# Fitting a nanobody to a DUF1330 protein

The target was a DUF1330 domain-containing protein from Cytophagales. The site was a mostly helical patch where nonpolar side chains lay among charged ones.

Target sequence: MPPTQVYYTLLVYIREGQESIYQDYENKVLPLLPKYKGKLELRLKNSITSPNHPDEIHVVSFPTIADFEAYRNDPKRLSLARLFEASVAKAVLIQGIKVDSESSG

Starting nanobody: QVQLQESGGGLVQAGGSLRLSCAASGSISKFNREGWYRQAPGKLRELVAAIFGSGRTDYADSVKGRFTISRDNAKNTVYLQMNSLKAEDTAVYYCNALRLLDGGFEFYWGQGTQVTVSS

Computed backbone of the complex, before any changes:
């Protein structure tokens, strides 16, 4: 069986007034993904202000869980963690696999 | 709820040595990175040394070759051996640890210990 990629969805709730710090963090961290064979599949920004919904949603993929764990532990990413702490009120991480919505035929 | 407590700071002559200790109230094996920061009066807090879960270490250029970070998981303690101390090393030194959470980071900070290097 071919290996199945692992998908991670991150729901980000940004602290009021801290959007620019958050963007600085992500602009420095997301480019690290290819080092670990990771891909940024989607990056969505909430187009409607709602206190009950995340401000940004990221979907990333990796060939293996080990690749994702290596990305999370990247020394540069860890060195930037204070920017995340200053800018993100809450984040939720969801691990999954891709499910096809249509078959050929 | 891990707490970090520094010890080993004090007054030392230039060229001397000090060893800082950071004792944790729980297991440090779960931390993804431990480190030492310092802050001199009127300056921003800066990273001095870090040790990662893998055992990798990183140092600020200003302390390379003089400072060594190490970890003793059995004693839940991280050390900073500081040799060949200079007046510019005078600062409050803070122990720091971070643990990965599902969607973010959890930080732990000590209260700080003063290191003063007399010229």

Numbering runs sequentially along each chain, without an antibody numbering scheme. All structures and binding outcomes here were computed, and none was measured.

At the start, the nanobody's CDR3 loop made much of the contact: F105 lay against target R77, A81 and F84, and F107 against A81, R82 and E85. Binder R33, F52 and L98 gathered around target L78.

At each step, a script made replacements in the nanobody and compared the variant with the template, the best design up to that point. Replacements came in pairs, so their individual roles are inferences.

## Step 1: R33V and F107K

With R33V and F107K, the binder was predicted to bind less avidly. R33 had rested on target L78, and F107 on A81, R82 and E85. The variant could not be placed reliably, but lysine might have been a poor neighbour for the positive R82.

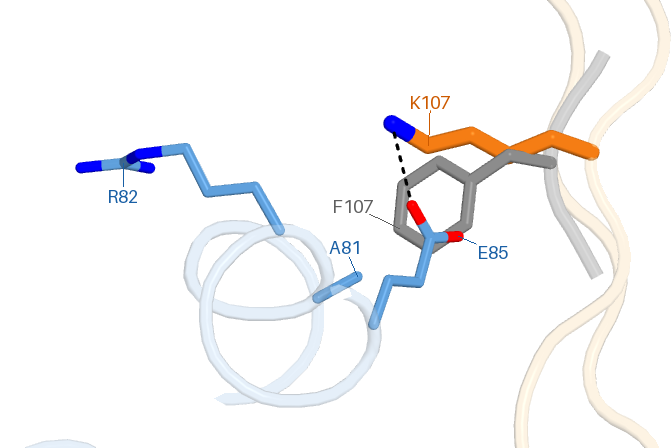
F107K beside target A81, R82 and E85, with the old side chain gray, the new one orange and target residues blue. Only one of the repeated predictions is pictured each time, with dashes for its possible hydrogen bonds; the description keeps to bonds found in a majority of the models.

## Step 2: L100V and F107D

Relative to the template, L100V with F107D was expected to bind far worse. No dependable complex emerged. Valine shortened the side chain that had met target R72, while aspartate put a negative charge where a ring had covered A81 and touched E85.

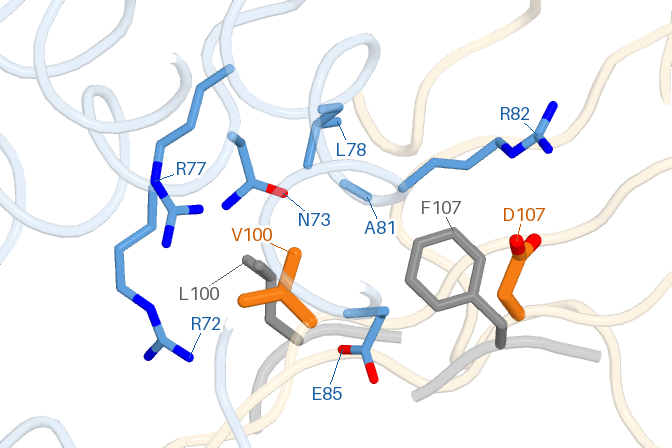
L100V and F107D with target R72, A81, R82 and E85.

## Step 3: F52Y and F105L

The F52Y and F105L variant looked like a worse binder in the predictions. F52 had touched target P75 and L78, and F105 had spanned R77, A81 and F84. The new arrangement was uncertain, though leucine may have been too small to replace that ring.

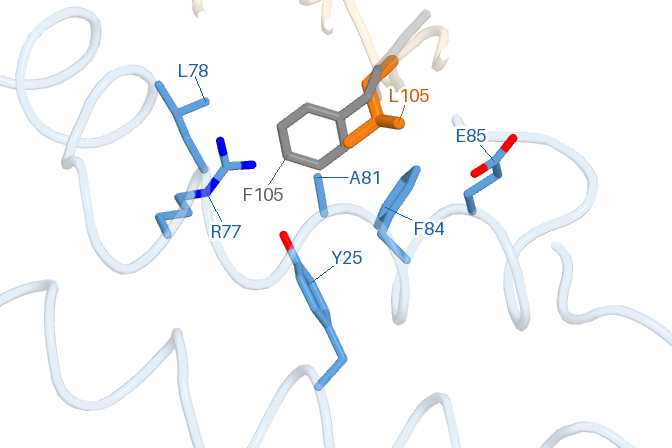
F105L among target R77, A81 and F84.

## Step 4: R56E and L100I

With R56E and L100I, the binder was modelled as binding more avidly, and this became the template. Leucine 100 had met only target R72, whereas isoleucine also reached N73 and L78, so its different branching may have fitted better. In CDR2, E56 only grazed P75, where arginine had rested. The charge reversal might also have suited this arginine-rich site.

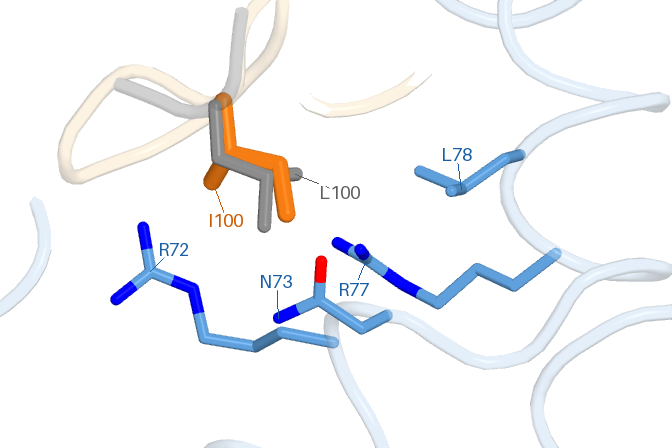
L100I near target R72, N73 and L78.

## Step 5: F105L and F107E

Against the new template, F105L with F107E was predicted to bind far worse. Together, the two rings had covered a stretch of target from R77 to E85. The variant had no trustworthy placement, plausibly because it shed nonpolar surface and brought an acid toward E85.

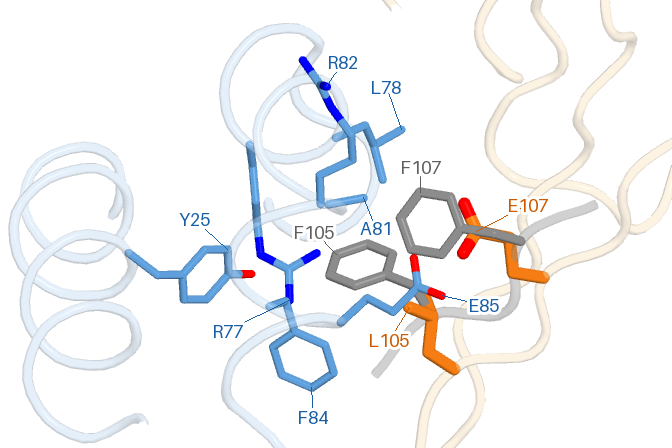
F105L and F107E along target R77, A81, F84 and E85.

## Step 6: L98Q and F107R

The L98Q and F107R variant was computed to be a far worse binder. L98 had brushed target L78 and A81, next to F107. The new contacts could not be established, but both replacements brought polar groups toward the methyl of A81, which offers them no hydrogen bond.

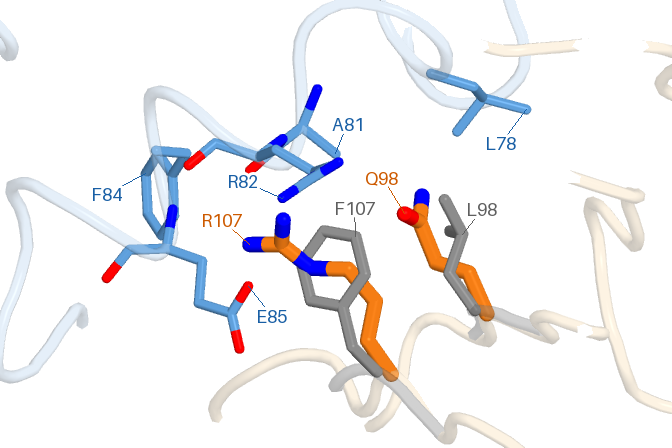
F107R and L98Q, laid onto the template's pose, near target L78, A81, R82 and E85.

## Step 7: E56W and F105K

With E56W and F105K, the binder was expected to bind far less avidly, and its position was unresolved. E56 had been marginal, while F105 had nestled among target R77, L78, A81 and F84. Lysine was the likelier culprit, bringing a positive charge to a largely nonpolar surface beside an arginine.

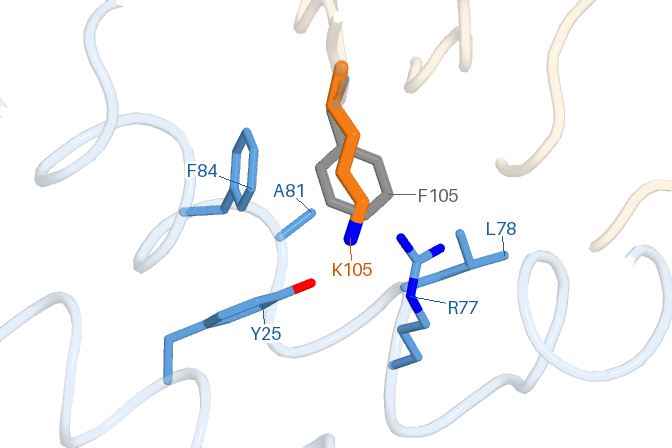
F105K, laid onto the template's pose, among target R77, L78, A81 and F84.

## Step 8: I100W and L101W

Relative to the template, I100W with L101W bound far worse in the predictions. I100 had fitted against target R72, N73 and L78, with L101 just reaching R72. No convincing complex formed, perhaps because adjacent tryptophans were too bulky there.

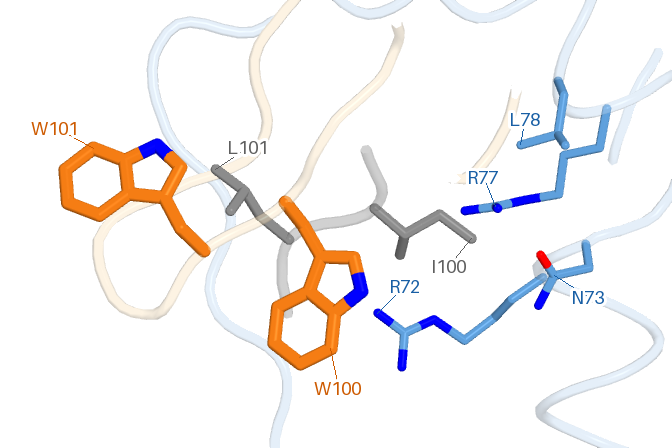
I100W and L101W, laid onto the template's pose, near target R72, N73 and L78.

## Step 9: R33M and D102P

The R33M and D102P variant looked like a better binder in the modelling and became the template. In CDR1, methionine kept arginine's contact with target L78, offering that leucine an uncharged partner. D102 had skimmed R72 and L93, whereas proline settled against L93 on a target strand and may have stiffened CDR3. Elsewhere, binder N32 gained contact with L78 and framework L47 with S79, although F105 lost L78.

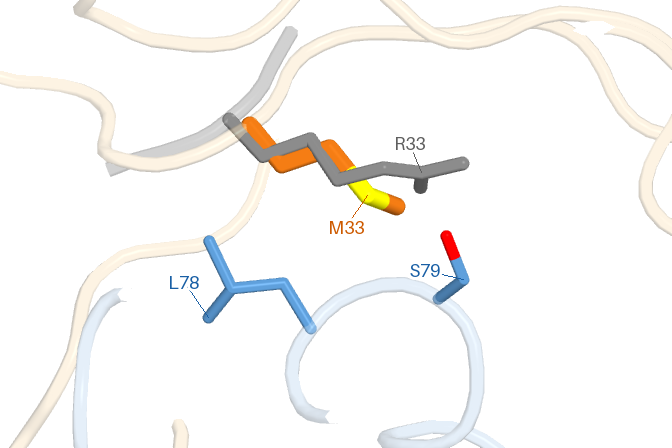
R33M beside target L78 and S79.

## Step 10: L98V and F107L

With L98V and F107L, the binder was predicted to bind more avidly, so both were carried forward. V98 sat firmly against target A81, which leucine had only brushed. L107 preserved the ring's contacts with A81, R82 and E85, suggesting that this position needed nonpolar bulk but not aromaticity.

The smaller pair may have let their neighbours settle in: binder F105 reached Y25 and regained L78, and framework W109 formed a hydrogen bond to E85.

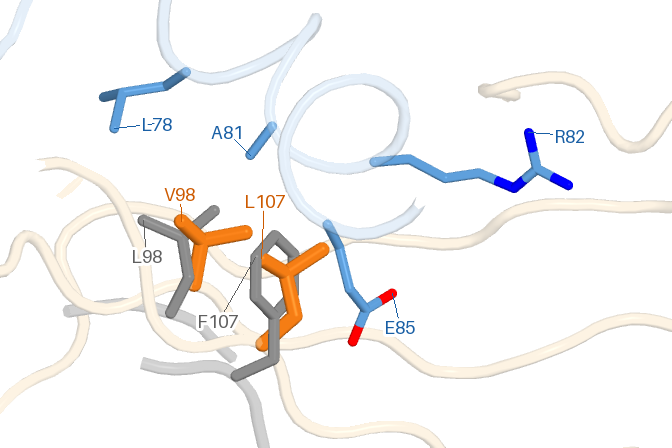
F107L and L98V against target A81, R82 and E85.

## Step 11: N32K and L101I

Compared with the template, N32K with L101I was expected to bind about the same, and neither was kept. K32 lost asparagine's hydrogen bond to target N73 but still touched L78. I101 retained the hydrogen bond to R72, which came from the binder's backbone and so needed no particular side chain.

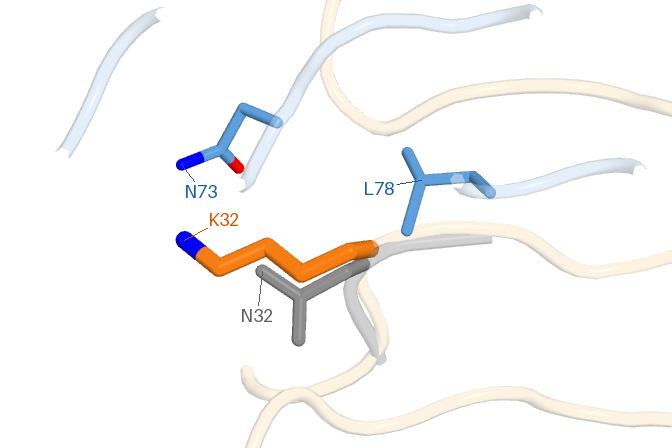
N32K beside target N73 and L78.

## Step 12: F52Y and G104D

The F52Y and G104D variant was modelled as a worse binder. Y52 still met target P75 and L78 and added a hydrogen bond to the P75 backbone. D104 pressed against F84, which glycine had hardly reached, while binder F105 lost L78. A charge against an aromatic ring, or the loss of glycine's flexibility, may have outweighed the new bond.

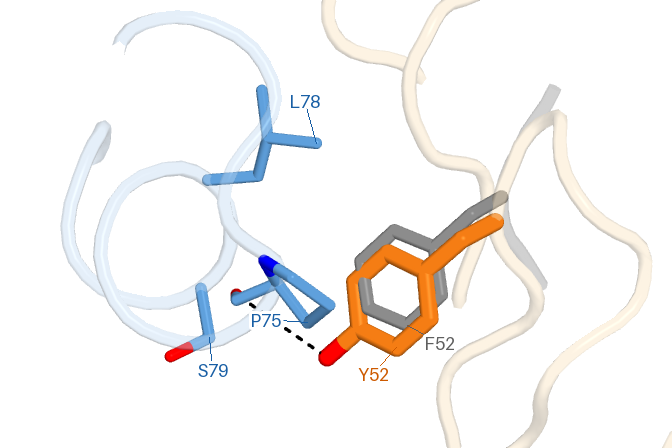
F52Y next to target P75, L78 and S79.

## Step 13: N32Q and P102E

With N32Q and P102E, predicted binding stayed about the same, and the template stood. Q32 kept target L78 but lost the hydrogen bond to N73, which again seemed dispensable. E102 traded proline's nonpolar contact with L93 for a hydrogen bond to that residue's backbone. Its own backbone took over the bond to R72 from binder L101.

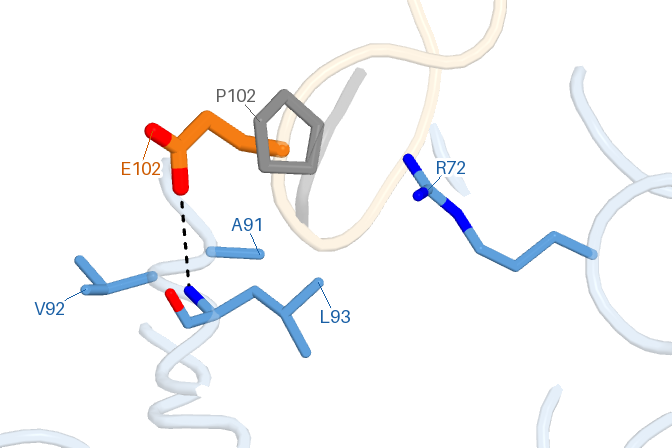
P102E near target R72 and L93.

## Step 14: P102W and L107E

Relative to the template, P102W with L107E was computed to bind far worse. W102 extended beyond target L93 to Y8 and Q95 and hydrogen-bonded to the L93 backbone. However, E107 lost leucine's contact with A81 and, while still touching R82, sat close to the like-charged E85. The W109 hydrogen bond to E85 and the L47 contact with S79 disappeared too. Repulsion at 107 was the likelier cause.

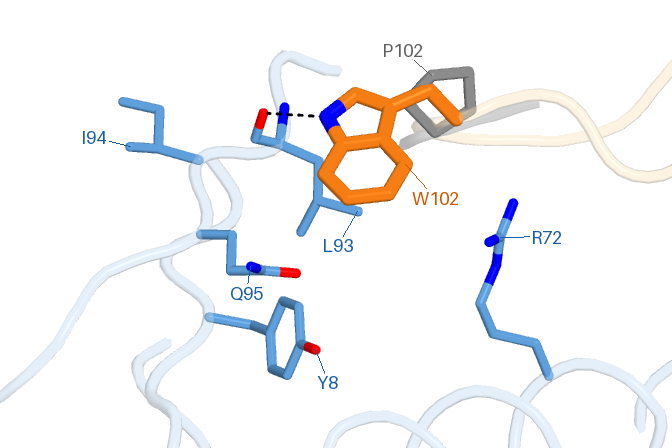
P102W near target Y8, L93 and Q95.

## Step 15: M33F and P102F

The M33F and P102F variant looked like a worse binder in the predictions. The rings met the same target residues as their predecessors: L78 and S79 for position 33, and L93 for 102. Yet binder L47 lost S79 and F105 lost L78, so the added bulk may have nudged those neighbours away.

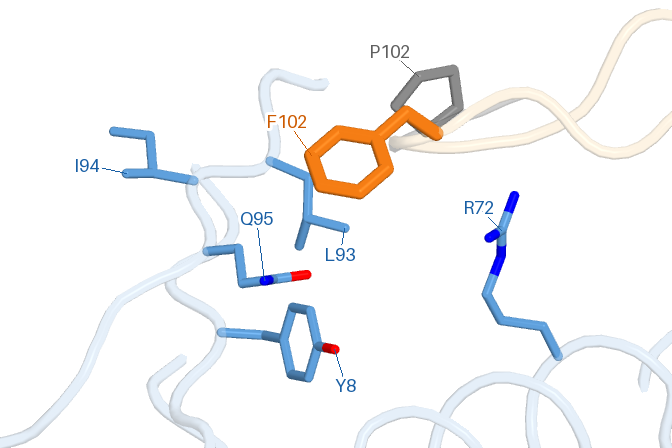
P102F near target R72 and L93.

## Step 16: F105M and L107N

With F105M and L107N, the binder was expected to bind far less avidly. M105 kept all of phenylalanine's partners. N107 still touched target A81 and E85 and hydrogen-bonded to the A81 backbone, but lost R82, while binder L47 lost S79. These modest shifts did not fully explain so large a drop, though burying a polar amide may have been costly.

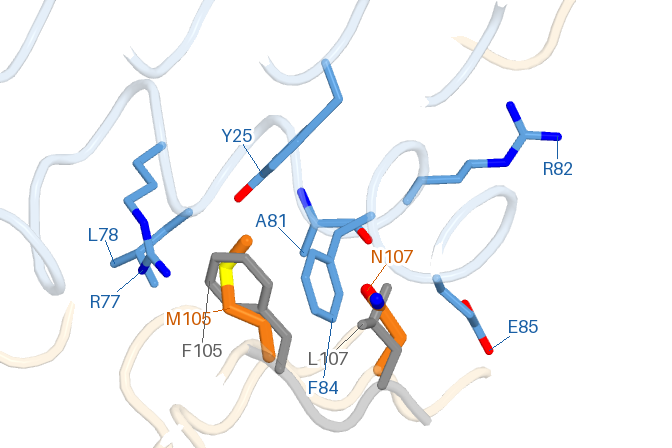
F105M and L107N along target Y25, L78, A81, R82, F84 and E85.

## What this target wants

The best design came from step 10 and carried R33M, R56E, L98V, L100I, D102P and F107L. It was predicted to bind far better than the starting nanobody, with a confidently modelled interface.

Final nanobody: QVQLQESGGGLVQAGGSLRLSCAASGSISKFNMEGWYRQAPGKLRELVAAIFGSGETDYADSVKGRFTISRDNAKNTVYLQMNSLKAEDTAVYYCNAVRILPGGFELYWGQGTQVTVSS

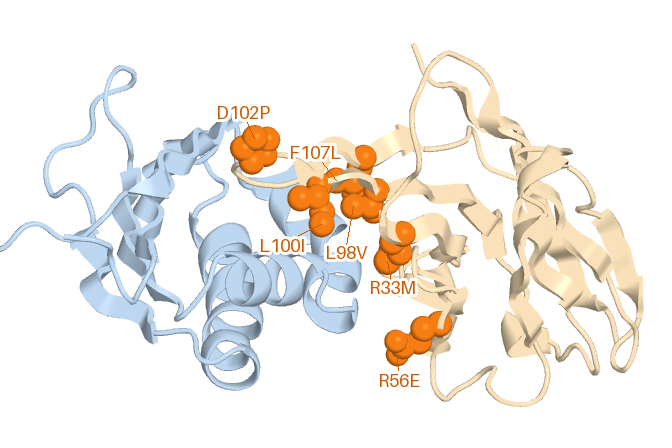
The final complex, with the target pale blue, the binder pale orange and side chains that differ from the start as orange spheres.

The predictions favored nonpolar cover for target L78 and A81. At the centre were binder F105, spanning Y25, R77, L78, A81 and F84, and L107, lying across A81, R82 and E85. Every variant that replaced F105, or put a charged or polar residue at 107, fared worse, though each also carried a second replacement.

Around that core, the predictions favored methionine at 33 and phenylalanine at 52 against L78, and compact, branched side chains at 98 and 100. Framework Y37, L47 and W109 added support at S79, R82 and E85. Positions 32, 101 and 102 allowed some variety, with proline or glutamate both serving at 102.

The main things to avoid were an acid beside E85, a charge at 105, and large rings at 33 or 100 to 102. In these models, added hydrogen bonds did not make up for disturbing the nonpolar fit.